The chemical problem on this bacterial acylphosphatase is how to grip a site made mostly of loops. It offers a few exposed hydrophobic side chains among glycines and prolines, so a binder has to fit around those nonpolar groups while finding partners for the polar backbone between them. All structures and outcomes here are computed predictions, and none comes from an assay.

The target sequence is: MKTVRILLSGIVQGVGFRYFAYRKAKKMGVTGYVRNLADGRVEVVAEAEDSVLNDFINEIENGPPFAYVSKVELEELSPVHFDSFEIRY

The starting design, a 70-residue minibinder, is: MEVELLLIIRAANGKAWVLFKYGEGYYGRKIPASEEITEESLREWAEDAKKHGMEISEEQMRRRAKILLQ

Predicted starting complex, target first:
């Protein structure tokens, strides 16, 4: 089980990205959160087993149809043990 | 209602990003690079975007075009 921070740049806010991430996480059994950053990026923190997490990262890098992801930054974090996946404000 | 294709950006990853006008509104959409772009498809994509609240202003369209062209 791993926890990663995913920072997404591009046309990523105002395009339904947070709802997209939330729905994918619920479907795949990923815990963590998604939020908009003040600098225009989207932050996703995701925790799951390695194979699930890798698949989730691929879904997030694709994004919803209205998004354009120009850059993805990944950072591994210490396990957090989230209980759910949330949209944070 | 008239459609106008404004910009296509084709990426090496097999995707294309399209900016276009439909009536007085502006829209952006990611599609497979192999997808055929027709007037009918542009109208359908615009209507889909409207349903999801994704119509953008001309100013927003210009900002997004700059991001796509970087």
């Amino acid at each position: 089980m791993k926890t990663v921070r995913i920072l997404l740049s591009g046309i990523v806010q105002g395009v339904g990205f947070r709802y997209f991430a939330y729905r994918k996480a619920k479907k795949m059994g990923v815990t963590g959160y998604v939020r908009n950053l003040a600098d225009g990026r989207v932050e996703v923190v995701a925790e799951a087993e390695d194979s699930v997490l890798n698949d989730f990262i691929n879904e997030i890098e694709n994004g919803p149809p209205f998004a354009y992801v120009s850059k993805v930054e990944l950072e591994e974090l210490s396990p957090v043990h989230f209980d759910s996946f949330e949209i944070r404000y | 209602m008239e459609v106008e294709l404004l910009l296509i950006i084709r990426a090496a990853n097999g995707k294309a990003w399209v900016l276009f006008k439909y009536g007085e509104g502006y829209y952006g959409r990611k599609i497979p690079a192999s997808e055929e772009i027709t007037e009918e498809s542009l109208r359908e994509w615009a209507e889909d975007a409207k349903k999801h609240g994704m119509e953008i202003s001309e100013e927003q369209m210009r900002r997004r075009a700059k991001i796509l062209l970087q």

In the starting model, the binder's second strand places Trp17 against target Ile11, Ala67 and Tyr68, while Lys30 on the third strand hydrogen-bonds to the backbone of target Asn62 and Pro65. His52 on the binder's first helix meets target Phe66, and Met54 in the following loop touches both Phe66 and Val15. From the second helix, binder Arg64, Ile67 and Leu68 gather around target Ile11. Each variant is compared with its parent, meaning the best design up to that point, and substitutions always refer to the binder.

Under Pro32Lys/Ser41Lys/Arg64Tyr, the interface is predicted to become weaker. Pro32 and Ser41 have no lasting contact with the target in the parent, whereas Arg64 lies against target Ile11. The variant cannot be placed reliably on the target, so its contacts are unknown. Position 64 is the natural suspect, although the combined change cannot establish that.

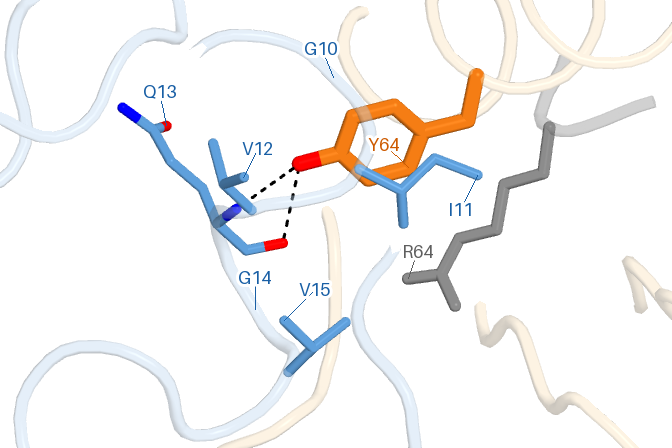
Arg64Tyr is shown near target Gly10 through Val15, with the old side chain in gray, the new one in orange and the target residues in blue. The close-ups each come from a single predicted structure, whose polar contacts are dashed; some don't hold up in repeat predictions, and the text doesn't count them.

Here's what Arg64Val alone does to this binder: it lowers predicted affinity. No trustworthy bound structure emerges, but a short, branched valine may fail to reach target Ile11 as arginine's long chain does. Valine is also less comfortable in a helix.

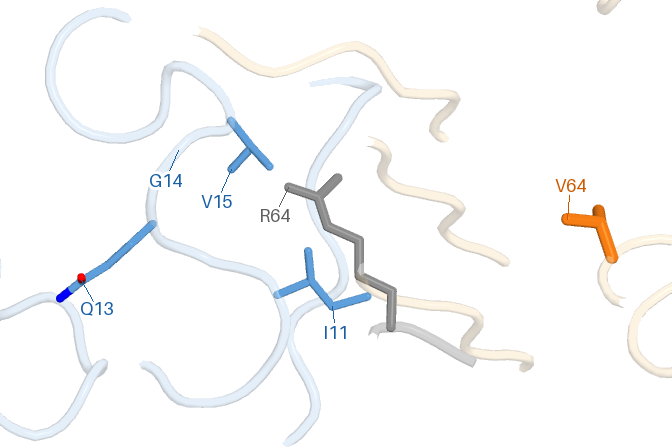
Arg64Val is shown in an overlay with target Ile11, Gln13, Gly14 and Val15.

For Ala49Glu, the computed verdict is destabilizing for binding. Ala49, on the first helix, only grazes target Phe66, and the glutamate's position is uncertain. A plausible reading is that a larger, charged group is hard to accommodate so close to an aromatic ring at the interface.

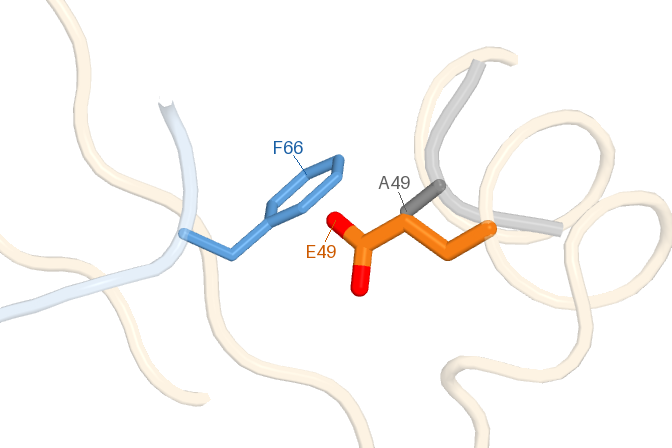
Ala49Glu is shown beside target Phe66.

Carrying Trp17Ile, the design is expected to bind more weakly than the parent. Tryptophan spreads across target Ile11, Ala67 and Tyr68 and donates a hydrogen bond to the Ala67 backbone. Isoleucine has neither a flat ring nor a side-chain donor. With no dependable model of the new complex, this comparison cannot say which loss matters.

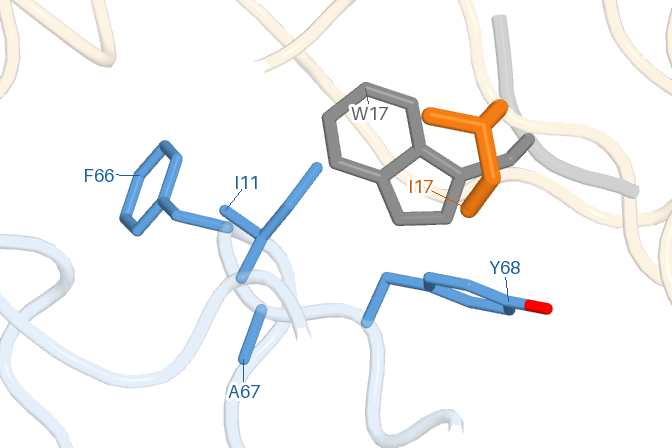
Trp17Ile is shown among target Ile11, Phe66, Ala67 and Tyr68.

Under Lys51Glu, the modelled interface becomes neither clearly stronger nor weaker. Neither residue keeps a contact with the target from this spot on the first helix, which probably explains why even a charge reversal is tolerated. The starting design remains the parent.

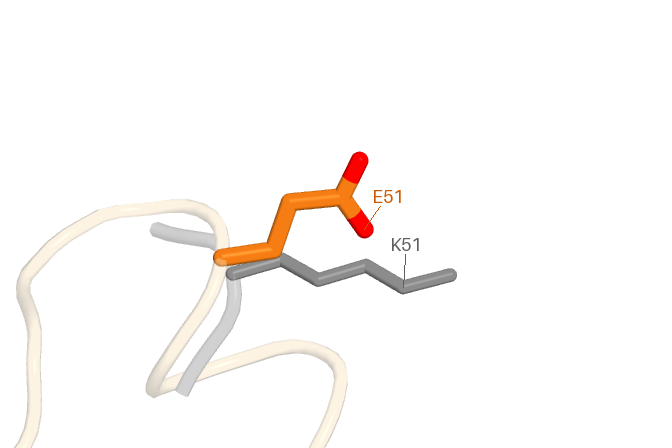
Lys51Glu is shown with no target residue near enough to draw.

What Arg29Val/Asp48Asn/Leu68Phe does is lower the predicted affinity. In the parent, Arg29 on the third strand brushes target Pro65 and Phe66, Asp48 on the first helix brushes Phe66, and Leu68 rests on target Ile11 and Tyr68. The variant's placement is unresolved. Phenylalanine might crowd the space that leucine fills, but either of the other substitutions could also be responsible.

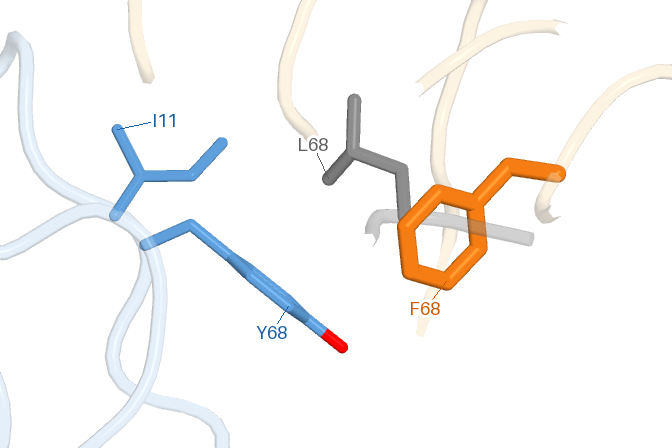
Leu68Phe is shown in an overlay with target Ile11 and Tyr68.

The change Ala12Lys is computed to be stabilizing for binding, and this variant becomes the parent. Neither alanine nor lysine holds a steady target contact from this first-strand position, so direct contacts do not explain the gain. Elsewhere, binder Arg29 now settles against target Pro65, which may reflect a small shift in how the proteins meet.

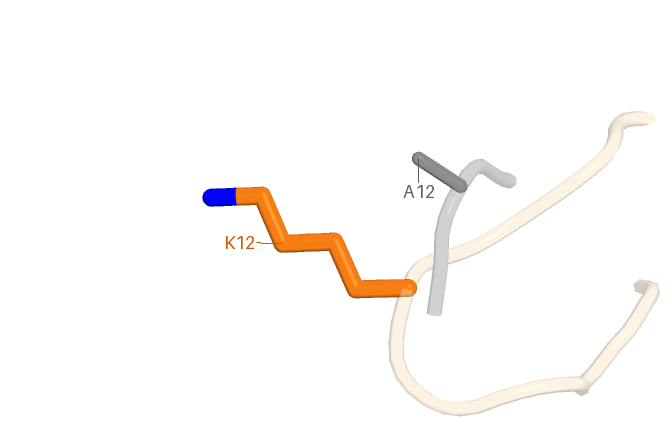
Ala12Lys is shown in an overlay, with no target residue close enough to include.

Carrying Met54Ile, the design is predicted to be a far weaker binder than its parent. Methionine spans target Val15 and Phe66, while the variant has no well-defined bound arrangement. Isoleucine is hydrophobic and similar in size, so the likely problem is shape: it branches next to the backbone and lacks methionine's flexible reach.

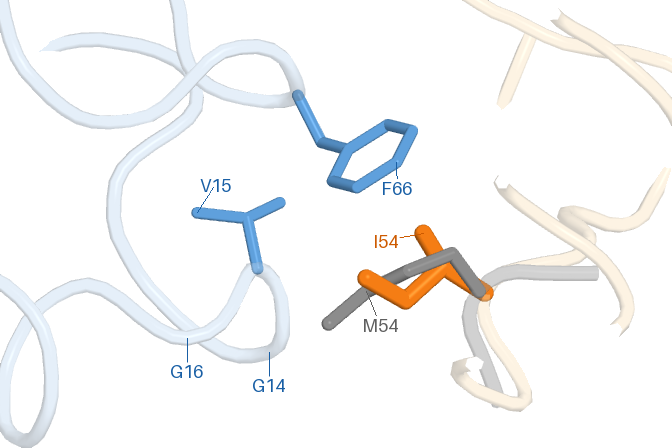
Met54Ile is shown with target Gly14, Val15, Gly16 and Phe66.

Under Met54Thr, the predicted interface also becomes far weaker. Again there is no reliable structure to inspect. Threonine shares isoleucine's early branch and is smaller and more polar, so it seems poorly equipped to bridge target Val15 and Phe66.

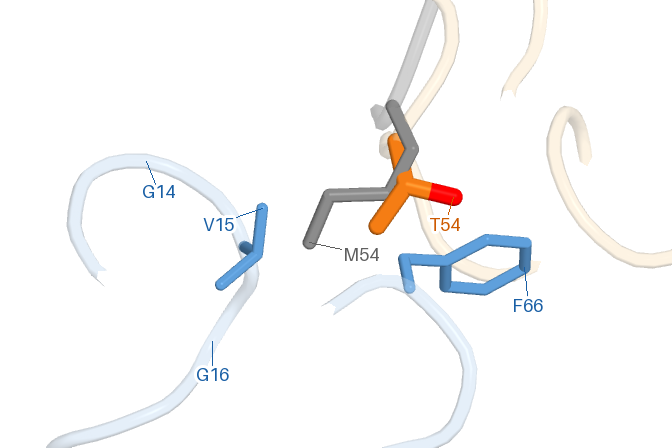
Met54Thr is shown near target Gly14 through Gly16 and Phe66.

Here's what Arg64Lys does: it lowers computed affinity. The parent's contact with target Ile11 cannot be followed into the variant, whose docking is uncertain. Since lysine keeps the positive charge, charge alone appears insufficient, and arginine's extra length or flat guanidinium group may be what suits this position.

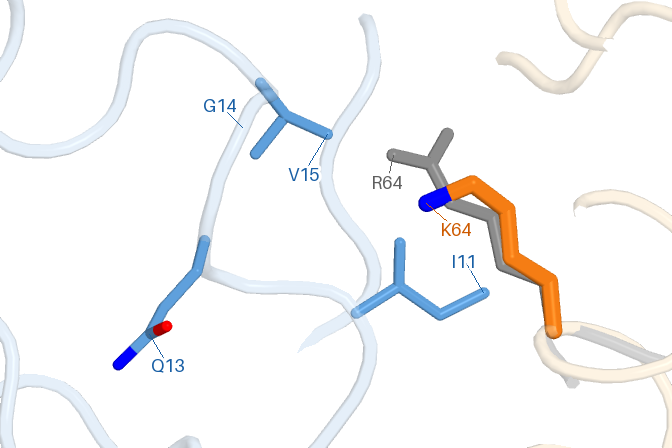
Arg64Lys is shown with target Ile11, Gln13, Gly14 and Val15.

For Arg64Ala/Ile67Lys/Leu68Ile, the predicted verdict is strongly destabilizing for binding. All the original residues press on target Ile11, with Ile67 also reaching target Gly10 and Leu68 reaching target Tyr68. No convincing complex is obtained. Shortening one side chain, charging another and rebranching the third probably disrupts this face of the helix, though their separate costs are unknown.

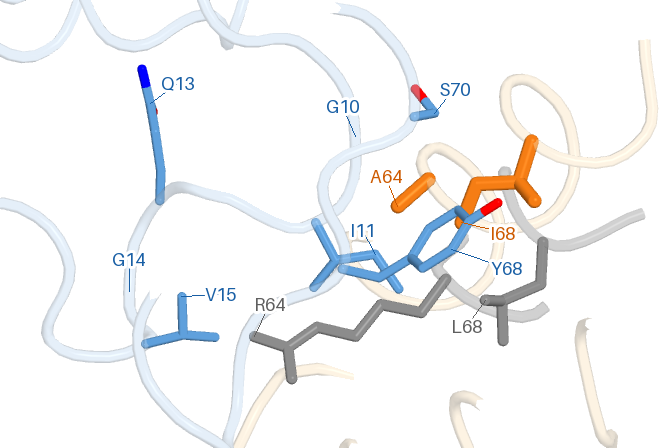
Arg64Ala and Leu68Ile are shown with nearby target residues, including Gly10, Ile11, Val15 and Tyr68.

Carrying Trp17Phe, the design is expected to bind more strongly than the parent, and the substitution is kept. Phenylalanine retains the contacts with target Ile11, Ala67 and Tyr68 and adds Phe66. The hydrogen bond to the Ala67 backbone disappears, as does the packing of binder Arg29 and Lys30 against target Pro65. Taken with the isoleucine result, this suggests that position 17 needs a well-fitting aromatic ring more than a hydrogen-bond donor.

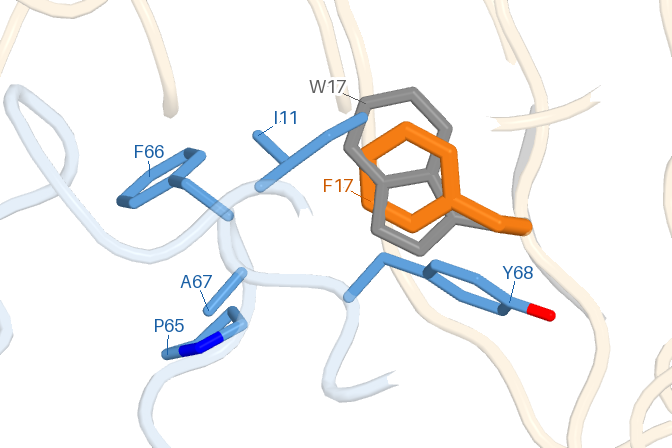
Trp17Phe is shown among target Ile11 and Pro65 through Tyr68.

Under Lys30Arg, the predicted strength of the interface stays about the same, so lysine remains. In the parent, Lys30 hydrogen-bonds to the backbone of target Asn62, Gly63 and Pro64 and pairs its own backbone with that of Pro65. Arginine preserves these bonds, adds one to the target Ala67 backbone, and leans on Pro65 instead of Asn62. Either long cation seems to suit these backbone carbonyls, and an extra hydrogen bond need not bring a net gain.

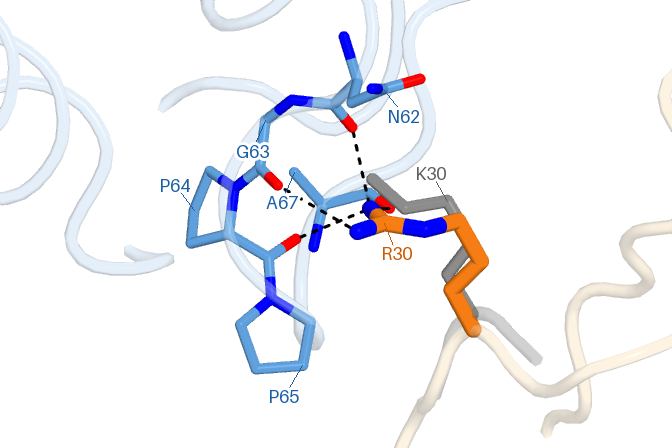
Lys30Arg is shown beside target Asn62 through Pro65 and Ala67.

The effect of Phe17Trp/Arg64Lys/Ile67Thr is to lower predicted affinity sharply. The parent's residues all touch target Ile11, and the variant cannot be positioned with confidence. Tryptophan at 17 and lysine at 64 have each fared worse in single comparisons. Threonine may further reduce the nonpolar cover over target Gly10 and Ile11, but its share is not isolated.

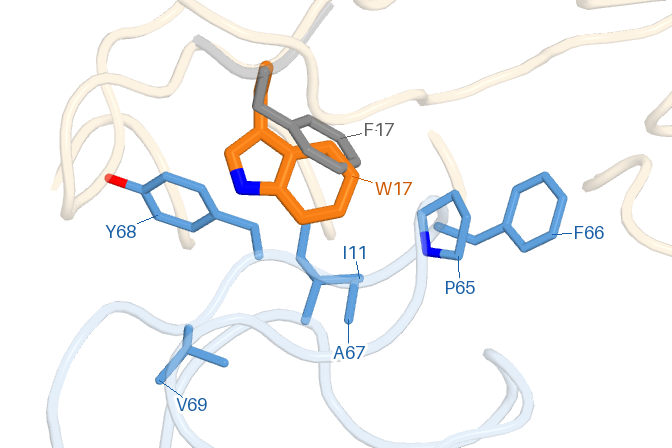
Phe17Trp is shown in an overlay with target Ile11 and Pro65 through Val69.

For Ala11Ile, the computed verdict is strongly stabilizing for binding, making this the new parent. Alanine on the binder's first strand scarcely reaches target Tyr68, whereas isoleucine sits against it, presumably filling space that was empty. Binder Ile67 now contacts that tyrosine too, and binder Lys30 trades its hydrogen bond to the target Gly63 backbone for one to Ala67. A glancing contact can thus mark room for a larger nonpolar side chain.

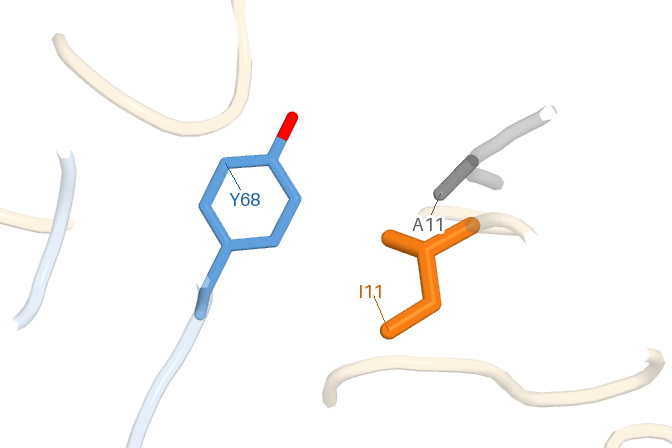
Ala11Ile is shown next to target Tyr68.

Carrying Met54Leu, the design is predicted to bind more weakly than the parent. Leucine still touches target Val15 and Phe66, so the contact partners alone do not explain the loss. Alongside the isoleucine and threonine results, it suggests that an unbranched, flexible chain fits here better than a branched one.

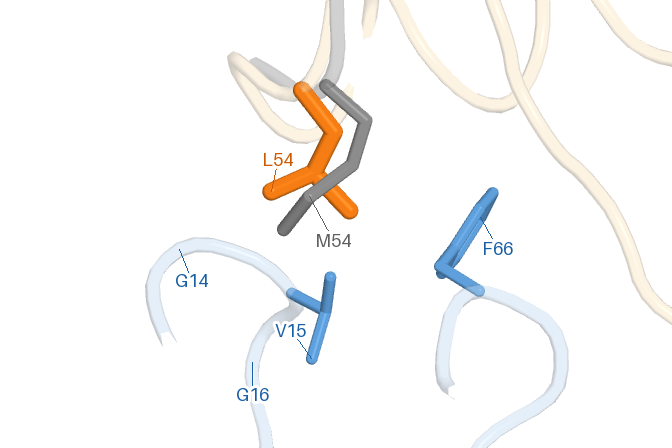
Met54Leu is shown with target Gly14, Val15, Gly16 and Phe66.

Under Ile9Lys/Gly28Gln/Arg64Asn, the modelled interface becomes weaker. On the first strand, Lys9 gains a hydrogen bond to target Tyr68 where isoleucine has no steady contact. On the third, Gln28 bonds to the backbone of target Phe66, a residue that glycine only skims. Asn64 still meets target Ile11. Losing arginine, or making room for glutamine, may cost more than the new bonds return.

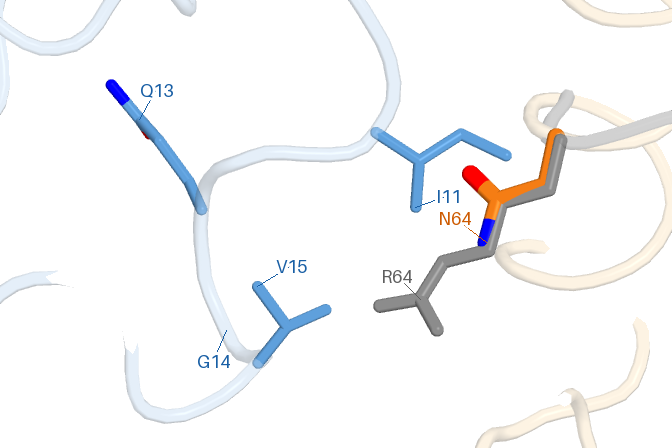
Arg64Asn is shown near target Ile11, Gln13, Gly14 and Val15.

Here's what Ile9Lys/Trp45Tyr/His52Leu does to this binder: it raises predicted affinity, and all three substitutions are carried forward. Lys9 again hydrogen-bonds to target Tyr68, position 45 on the first helix has no steady target contact either way, and Leu52 replaces histidine against target Phe66 with a fully nonpolar surface. Elsewhere, binder Lys12 forms a salt bridge with target Glu61, Arg29 lies against target Pro65 and Phe66, and Lys30 loses its bond to target Ala67. Leucine is a chemically sensible partner for the ring, but no single substitution can take the credit.

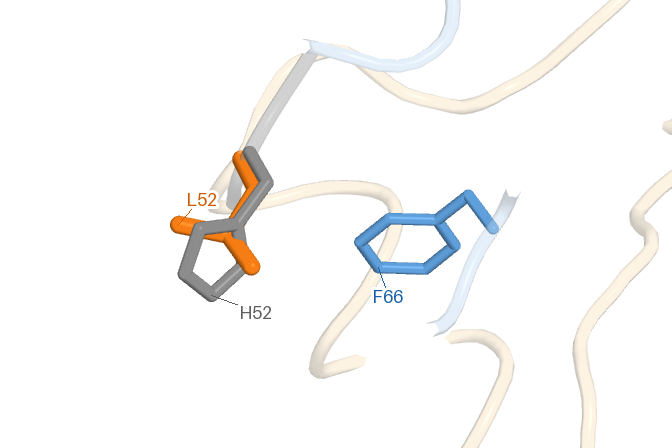
His52Leu is shown beside target Phe66.

The change Gly28Val/Ser41Thr/Met54Phe is computed to be strongly destabilizing for binding. In the parent, Gly28 lies just at the edge of target Phe66, Met54 touches both that ring and target Val15, and Ser41 has no regular target partner. The variant's binding geometry is unclear. Added bulk at 28 and 54 could crowd Phe66, though the effects cannot be separated.

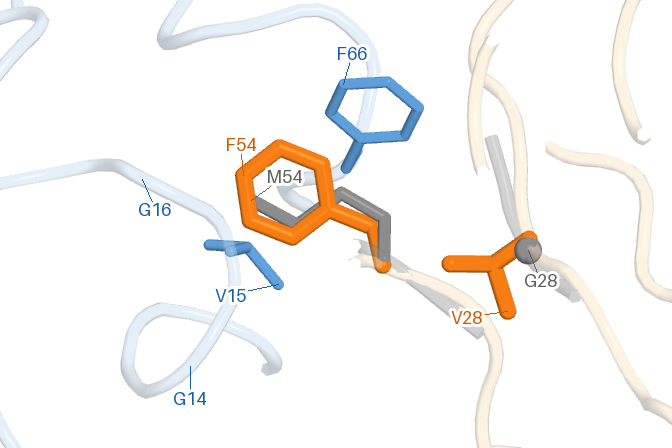
Met54Phe and Gly28Val are shown with target Gly14, Val15, Gly16 and Phe66.

The best design overall carries Ile9Lys/Ala11Ile/Ala12Lys/Trp17Phe/Trp45Tyr/His52Leu. It is predicted to bind far better than the start, and its interface is modelled with confidence.

Its sequence is: MEVELLLIKRIKNGKAFVLFKYGEGYYGRKIPASEEITEESLREYAEDAKKLGMEISEEQMRRRAKILLQ

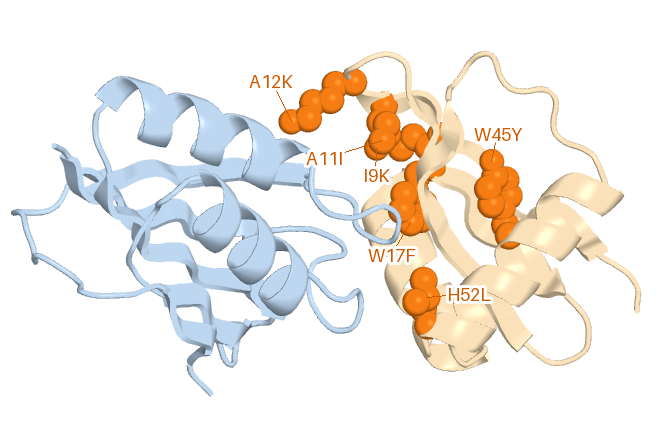
The whole final complex is shown with the target in pale blue, the binder in pale orange and the side chains that differ from the start as orange spheres.

What the predictions favor on this target is closely fitted nonpolar cover for its Ile11, Val15, Phe66 and Tyr68. The clearest support is for isoleucine at binder position 11, against target Tyr68, and phenylalanine at 17, among target Ile11, Phe66, Ala67 and Tyr68. They also favor keeping flexible Met54 across target Val15 and Phe66, and long Arg64 against target Ile11. Binder Leu52, Ile67 and Leu68 complete the hydrophobic surface, although the evidence for them comes only from combined substitutions.

Around that surface, the predictions favor a long cation at binder position 30, either lysine or arginine, to meet the target backbone from Asn62 to Pro65. The best model also pairs binder Lys9 with target Tyr68 and binder Lys12 with target Glu61, though the value of those bonds is not isolated. The things to avoid are branched replacements for Met54, shorter replacements for Arg64, trading the ring at 17 for isoleucine, and glutamate in place of the small Ala49 beside target Phe66. Across these variants, side-chain fit appears to be a better guide to predicted affinity than added hydrogen bonds.